# Side-chain recognition between a minibinder and a staphylococcal DUF1798 protein

The target is a DUF1798 domain-containing protein from Staphylococcus.

Target sequence: MYELINQFLDELQYMEQRFDAVKHEQEEDSFYSIVLPYAERIDALIADLKTYQNVITQKVNYFNESKFSLLISNLQDLSVECHFARTSRKLFNEKLKAVRYDLNQIKRNGECND

Starting binder sequence: PLSEEKRKLIIRIILVALSQAFDYKRYVENAVKDDSISEETKKALLKDAEKFFKFKKKFLKDAIDYLENN

Structure prediction before any mutation:
Amino acid sequence: MYELINQFLDELQYMEQRFDAVKHEQEEDSFYSIVLPYAERIDALIADLKTYQNVITQKVNYFNESKFSLLISNLQDLSVECHFARTSRKLFNEKLKAVRYDLNQIKRNGECND
Amino acid sequence: PLSEEKRKLIIRIILVALSQAFDYKRYVENAVKDDSISEETKKALLKDAEKFFKFKKKFLKDAIDYLENN
């Protein structure tokens, strides 16, 4: 679980760098070259994260079923939205900060319980 | 065939691309009606819009074809 959370934190950094590059260059990628393969990779990581749903919602006071579902939805949104130049920078950054906070809550409580 | 979760992922990609295409279309339509915008600027915007929509149409076609063929 701990290693998976760190992998997601690394992916958030990649999404941030990806969005900055796309936004700055105003150049987007084709469906098959970047968008689909990346979204598939993040979806596979999300499937792995979902295997820990019960542990996370039972042991991390911050989380319940609704917050875990929102975390998943936000990860899915970010993995797609980061590829588009017309994505709102403000809304993207707010979502990314919320997800980073959520992941750090899991990591902090995971360290205490390991 | 695509799993249900992967199908939903492709639909999410399509919906984001469509939403941004509609948003830009509305922006362009409003700009061409704005009397405070010079004719030179309107012409440049319409040229940029042509490139944008050509790219988005291909992106959406590829995504929809992927969904239909899998």

Every complex described here is a computed model, and every binding outcome is a prediction drawn from it rather than a measurement.

## Polar side chains along the first helix

The first mutant carries R12K in binder helix 1, where the arginine forms a salt bridge with target D77, hydrogen-bonds to Q76 and rests against V80. Predicted affinity is essentially unchanged, and the starting design remains the current lead. Lysine loses the hydrogen bond but keeps the salt bridge and still touches Q76 and V80, while binder L9 gains contact with target D43 and Q76. A long, positive side chain seems sufficient here.

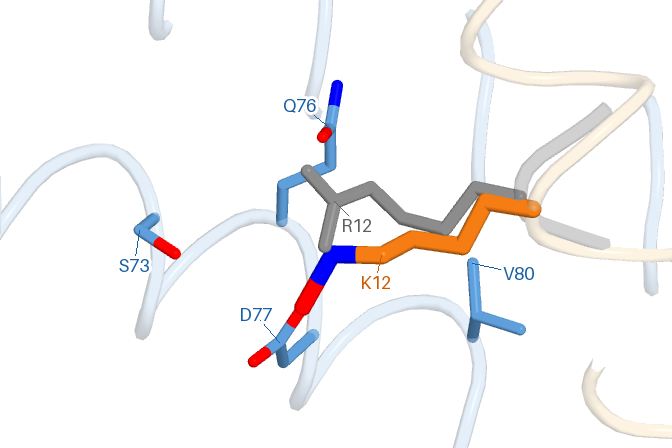
R12K, with the old side chain in gray, the new one in orange, and target S73, Q76, D77 and V80 in blue. Each close-up shows one of several predicted models, with close polar atoms joined by dashes; the text counts only contacts that most of the models share.

Farther along the helix, Y24W replaces a tyrosine that lies against target R86. The modelled interaction gets weaker. Tryptophan meets the same arginine, and binder L9 adds a contact with target D43, so the contacts do not explain the loss.

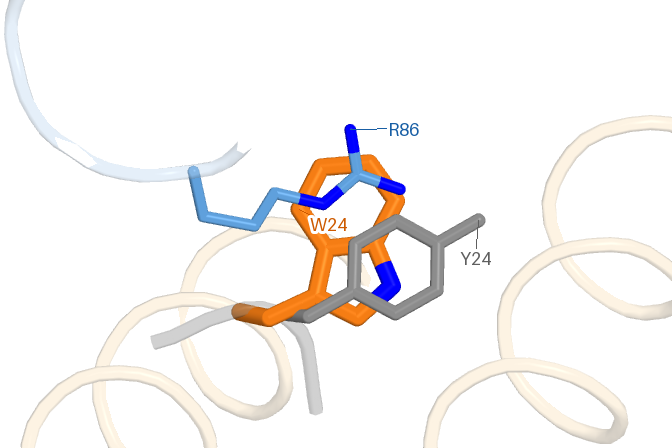
Y24W beside target R86.

K6Q alters a lysine near the start of helix 1 that forms a salt bridge with target E40. The result is a predicted gain, and this mutant becomes the current lead. Glutamine gives up E40 and only grazes target D43, which binder L9 now touches too. That L9 contact also appears in both earlier mutants, so it is an unlikely explanation by itself. The salt bridge may simply be worth little, as is common for ion pairs exposed to water.

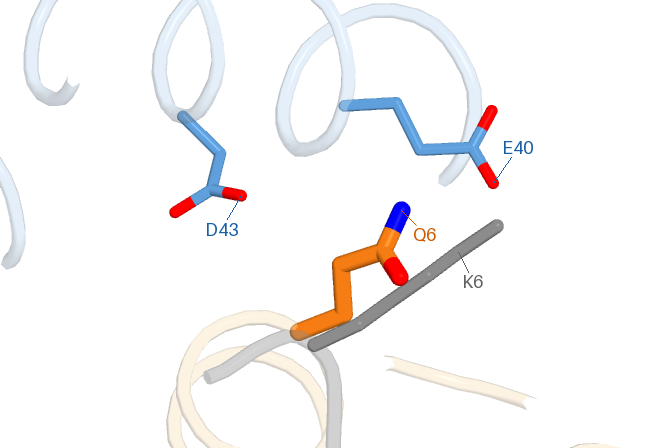
K6Q near target E40 and D43.

## The F31 patch and the margin of the interface

F59M/A63V changes two residues of binder helix 2: F59, which contacts target S30, F31, V35 and F84, and A63, which sits against F31. Predicted affinity is much lower. Methionine reaches only V35 and F84, while valine stays on F31. Either the missing ring or crowding by valine could be responsible, and this mutant cannot separate them.

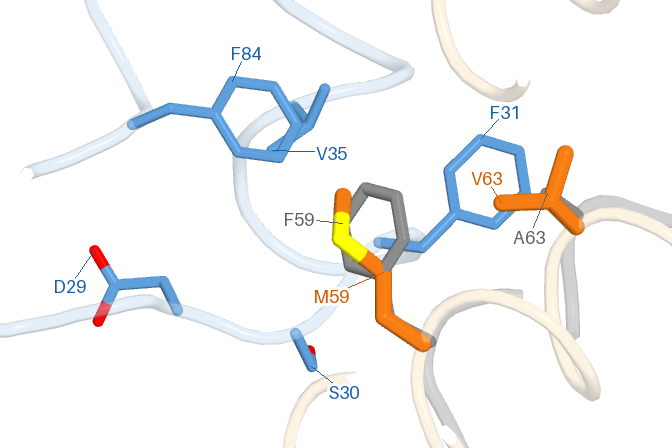
F59M/A63V among target D29, S30, F31, V35 and F84.

In helix 1, D23W replaces an aspartate that makes no persistent contact with the target. A large predicted loss follows, and the binder can no longer be placed reliably. The contacts offer no explanation, though the aspartate may support the binder's own structure.

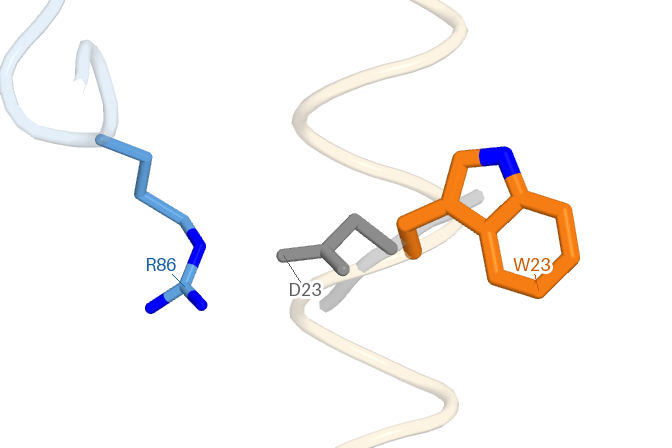
D23W laid onto the earlier design's pose, near target R86.

A63E puts a glutamate where the binder's small alanine meets target F31. The modelled interaction gets far weaker, with no dependable bound arrangement. The likely difficulty is fitting a longer, charged side chain against a nonpolar ring, where it would have to shed water.

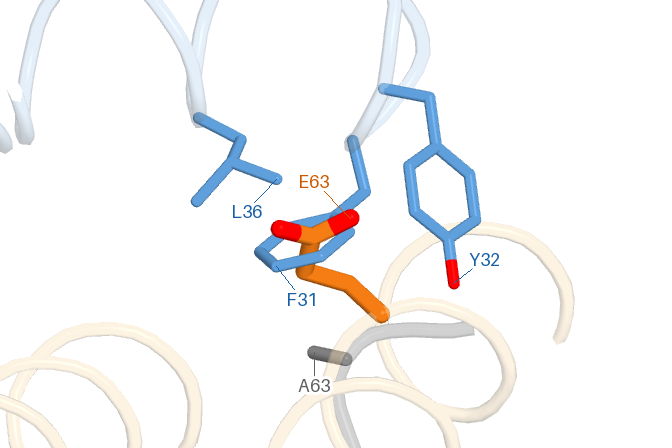
A63E superimposed on the earlier pose, with target F31, Y32 and L36.

F59I/A63K exchanges the binder ring that spans target S30, F31, V35 and F84 for a branched side chain, and the alanine on F31 for lysine. Predicted affinity falls sharply. The complex is too uncertain to assign new contacts. Lost aromatic surface and added bulk and charge at position 63 may both contribute.

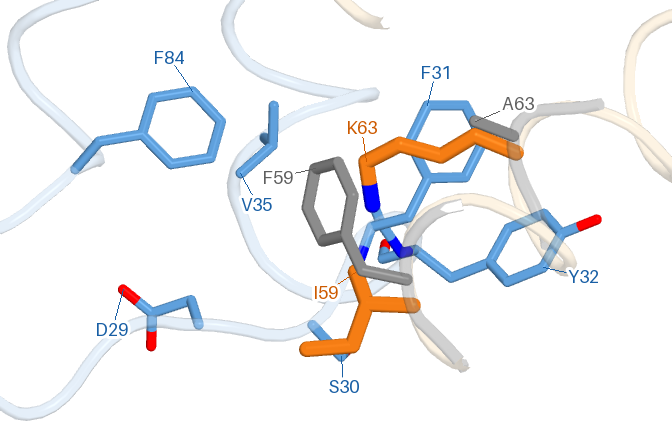
F59I/A63K laid onto the earlier pose, with target residues including F31, V35 and F84.

F59Y adds only a hydroxyl to that same binder ring. The mutant shows a predicted loss. Tyrosine retains target S30, F31 and F84 but loses V35, while binder D62 gains a backbone hydrogen bond with target Y32. The polar tip probably keeps the ring from settling against the nonpolar valine.

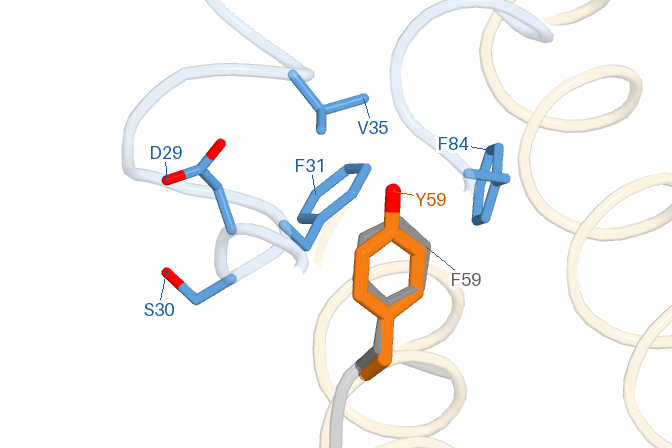
F59Y with target D29, S30, F31, V35 and F84.

One turn along helix 2, D62W replaces an aspartate that touches target F31 and Y32. The modelled interaction weakens. Tryptophan keeps both partners and reaches target D29, and binder Q20 gains a hydrogen bond to the backbone of target R86. However, binder I10 loses target F31, and binder F59 loses target S30. The large ring may win its extra contact at the expense of its neighbours' fit.

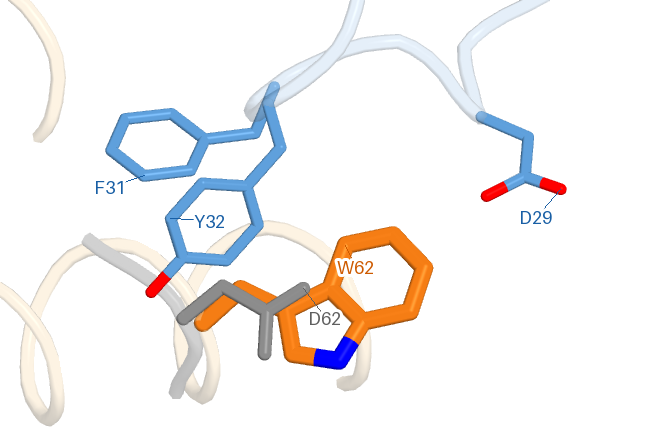
D62W beside target D29, F31 and Y32.

## From the Q76 helix to the F84 loop

R12Y removes the binder arginine that pairs with target D77, hydrogen-bonds to Q76 and touches V80. The predicted loss is large, and the model yields no trustworthy placement. Since lysine is tolerated here, the position probably needs a positive charge or a flexible chain, and tyrosine offers neither.

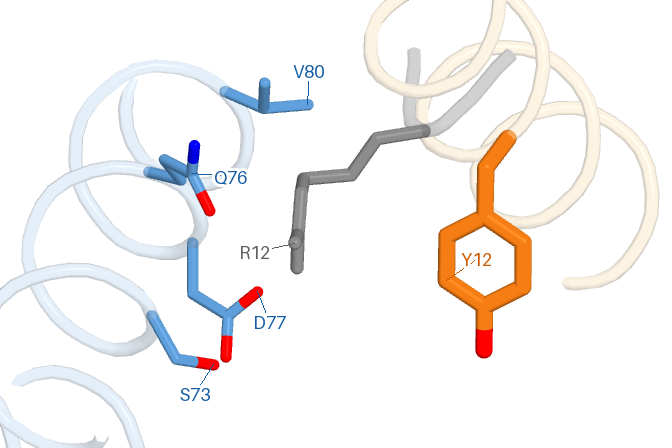
R12Y overlaid on the earlier pose, with target S73, Q76, D77 and V80.

I10V/Q20V shortens two side chains in helix 1. Binder I10 touches target F31, while binder Q20 lies against target F84 and R86 and hydrogen-bonds to T87. Predicted affinity is higher, and both substitutions join K6Q in the current lead. V10 only brushes target F31 and L36, and V20 fits against F84, R86 and T87 without the hydrogen bond.

Elsewhere, binder D48 gains a salt bridge with target R86, and binder I13 and F55 reach target L36 and E27, respectively. Binder R12, K56 and Y66 lose their respective links to target V80, E28 and E40. The smaller side chains may let the helices settle differently, but neither substitution can be credited alone.

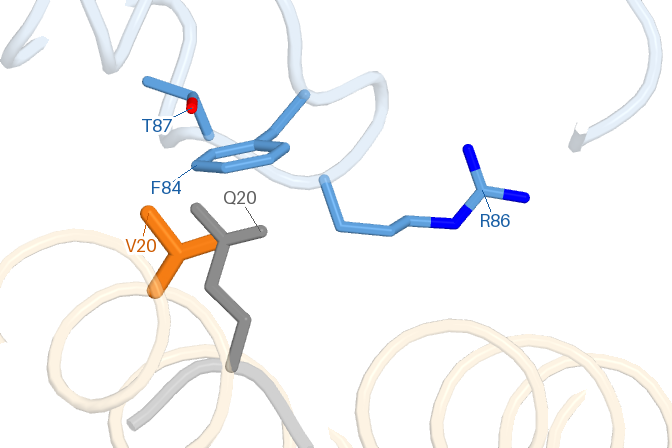
Q20V with target F84, R86 and T87.

K56M changes a helix 2 lysine that, in the current lead, rests on target F84. The modelled interaction gets stronger, and the substitution is carried forward. Methionine stays on F84, and binder F52 now joins it there. Binder R12 trades its hydrogen bond with target Q76 for a salt bridge with D43, while binder L9 and V20 lose contact with target D43 and R86, respectively. Methionine probably suits the phenyl ring because it offers a reach like lysine's with no charge to bury.

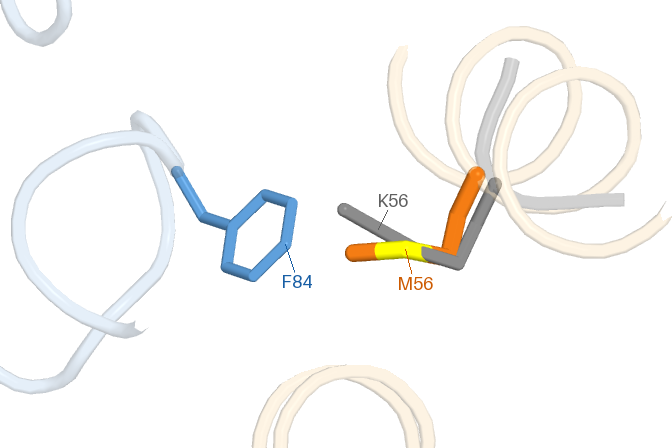
K56M beside target F84.

## The Q26–S30 loop and the second helix

F55Y modifies a binder ring lying along target Q26, E27, E28 and F84. Predicted affinity holds level, so the current lead stays. Tyrosine keeps these contacts and adds hydrogen bonds to target Q26 and S30. The new bonds may only repay the cost of taking those polar groups out of water.

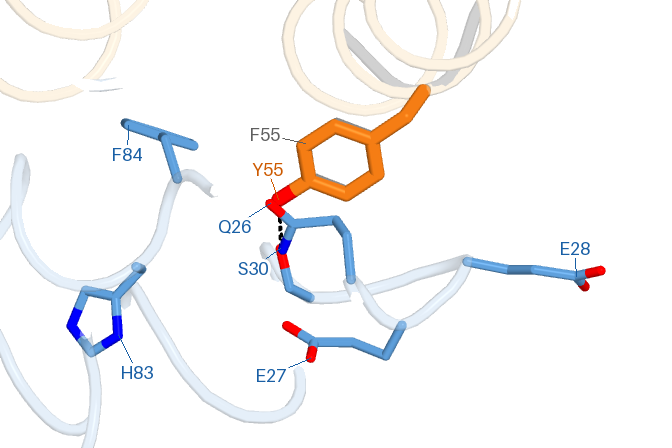
F55Y among target Q26, E27, E28, S30, H83 and F84.

K51F replaces a helix 2 lysine that has no lasting partner on the target. The modelled interaction becomes much weaker, and the binder's position is uncertain. No direct contact accounts for this. As with D23W, exchanging a charge outside the interface for an aromatic ring may disturb the binder itself.

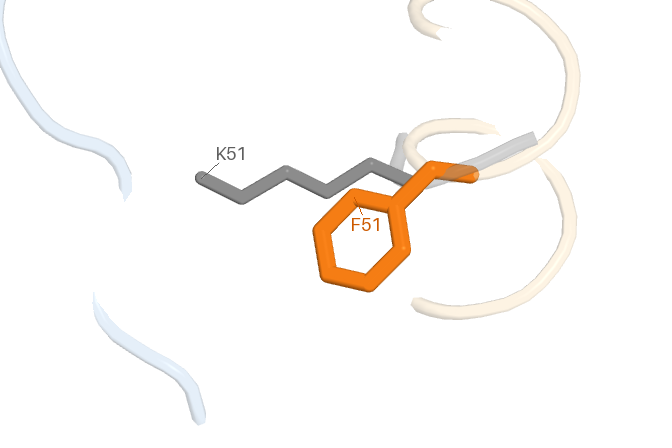
K51F laid onto the earlier pose, with no target residue near enough to draw.

## The nonpolar surface between F31 and V80

A63Y places an aromatic ring where the binder's alanine meets target F31. The outcome is a large predicted loss, without a well-defined complex. Glutamate and tyrosine differ greatly in chemistry, yet each is damaging on its own here, which suggests that space is the constraint.

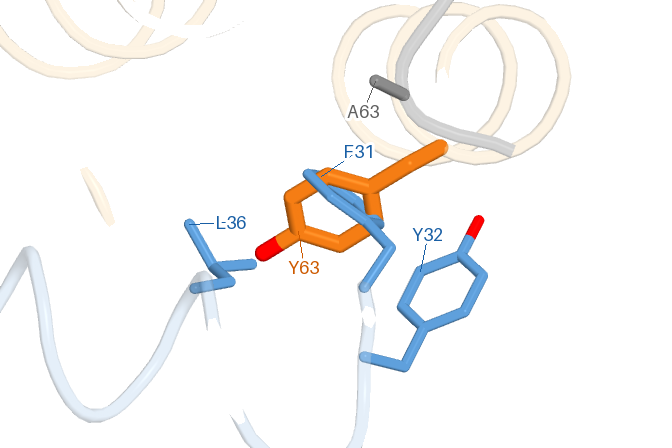
A63Y superimposed on the earlier pose, with target F31, Y32 and L36.

V16I/R26E enlarges a helix 1 valine touching target V80 and E81, and reverses the charge of a binder arginine that has no regular target contact. There is no appreciable change in predicted affinity, and neither substitution is kept. Isoleucine has the same partners as valine, binder E26 remains unengaged, and binder I13 loses target V35. Both substitutions may be neutral, or their effects may cancel.

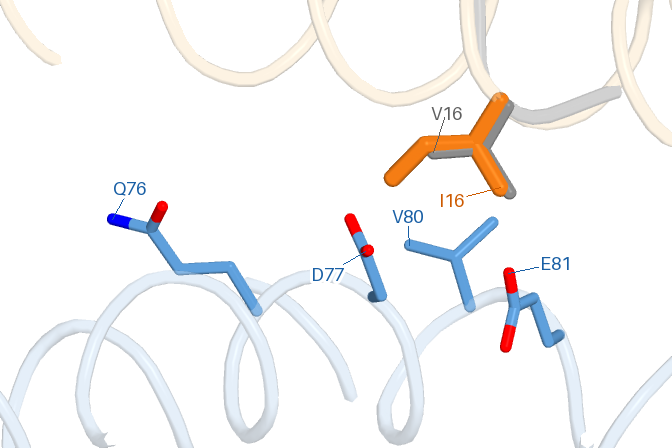
V16I with target Q76, D77, V80 and E81.

I13F changes the helix 1 residue nestled among target F31, V35, L36, A39 and V80. Predicted affinity is far lower. Phenylalanine touches the same residues, although a salt bridge between binder K58 and target D29 disappears. The local contacts do not explain so large a loss, but a broad, rigid ring may fit this hollow less well than a branched chain.

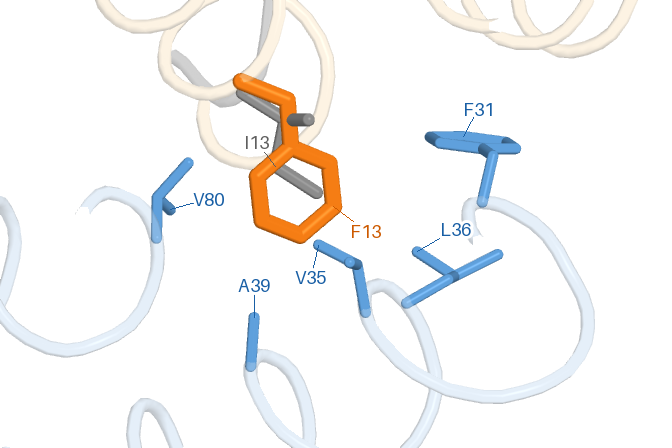
I13F among target F31, V35, L36, A39 and V80.

V16I/F55Y alters both the binder valine on target V80 and E81 and the binder ring along target Q26, E27, E28 and F84. The modelled interaction gets much weaker. The binder adopts a different pose, in which neither new side chain consistently meets the target. F55Y is neutral alone, and V16I is neutral alongside R26E, so the two enlargements may be incompatible. Without V16I on its own, that reading remains uncertain.

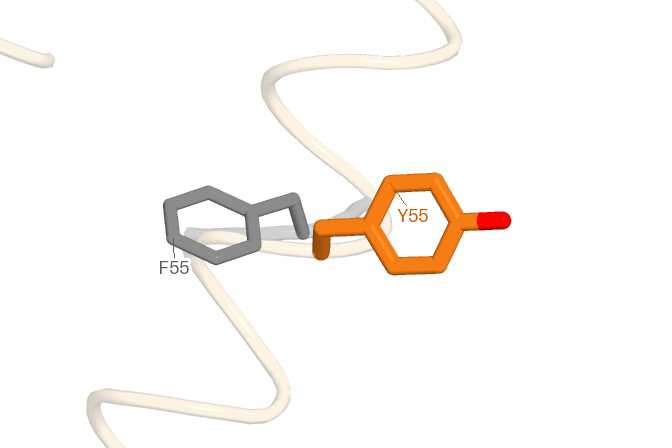
F55Y with the old binder laid onto the new pose, and no target residue near enough to draw.

## What the target asks of a binder

The best design of the series is K6Q/I10V/Q20V/K56M. Its predicted affinity is much higher than that of the starting design, and its interface is modelled with confidence.

Final binder sequence: PLSEEQRKLVIRIILVALSVAFDYKRYVENAVKDDSISEETKKALLKDAEKFFKFMKKFLKDAIDYLENN

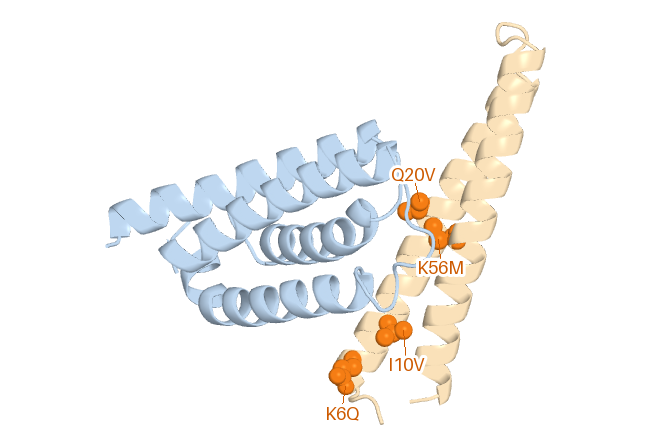
The whole final complex, with the target in pale blue, the binder in pale orange and the side chains that differ from the start as orange spheres.

The predictions favor a closely fitted nonpolar surface around target F31 and F84. Near F31, they prefer a branched isoleucine at binder position 13, phenylalanine at 59 and a small alanine at 63, with binder D62 and Y66 also covering target Y32. Around F84, the binder supplies A17, V20, F52, F55, M56 and F59. Uncharged methionine is preferred to lysine at 56, and the valines at 10 and 20 are favored as a pair.

Around this core, the models favor a flexible positive residue at binder position 12, within reach of target D43 or D77, and tyrosine over tryptophan at 24. Binder D48 and K58 pair with target R86 and D29, respectively. Polar bonds do not always pay, however: glutamine is preferred to a salt-bridging lysine at position 6, and extra hydrogen bonds from 55 bring no predicted gain.

The predictions argue against enlarging binder A63, adding a hydroxyl to F59, combining V16I with F55Y, and introducing aromatic rings at 12, 13 or 62. They also disfavor aromatic replacements for binder D23 and K51, even though neither residue holds the target directly.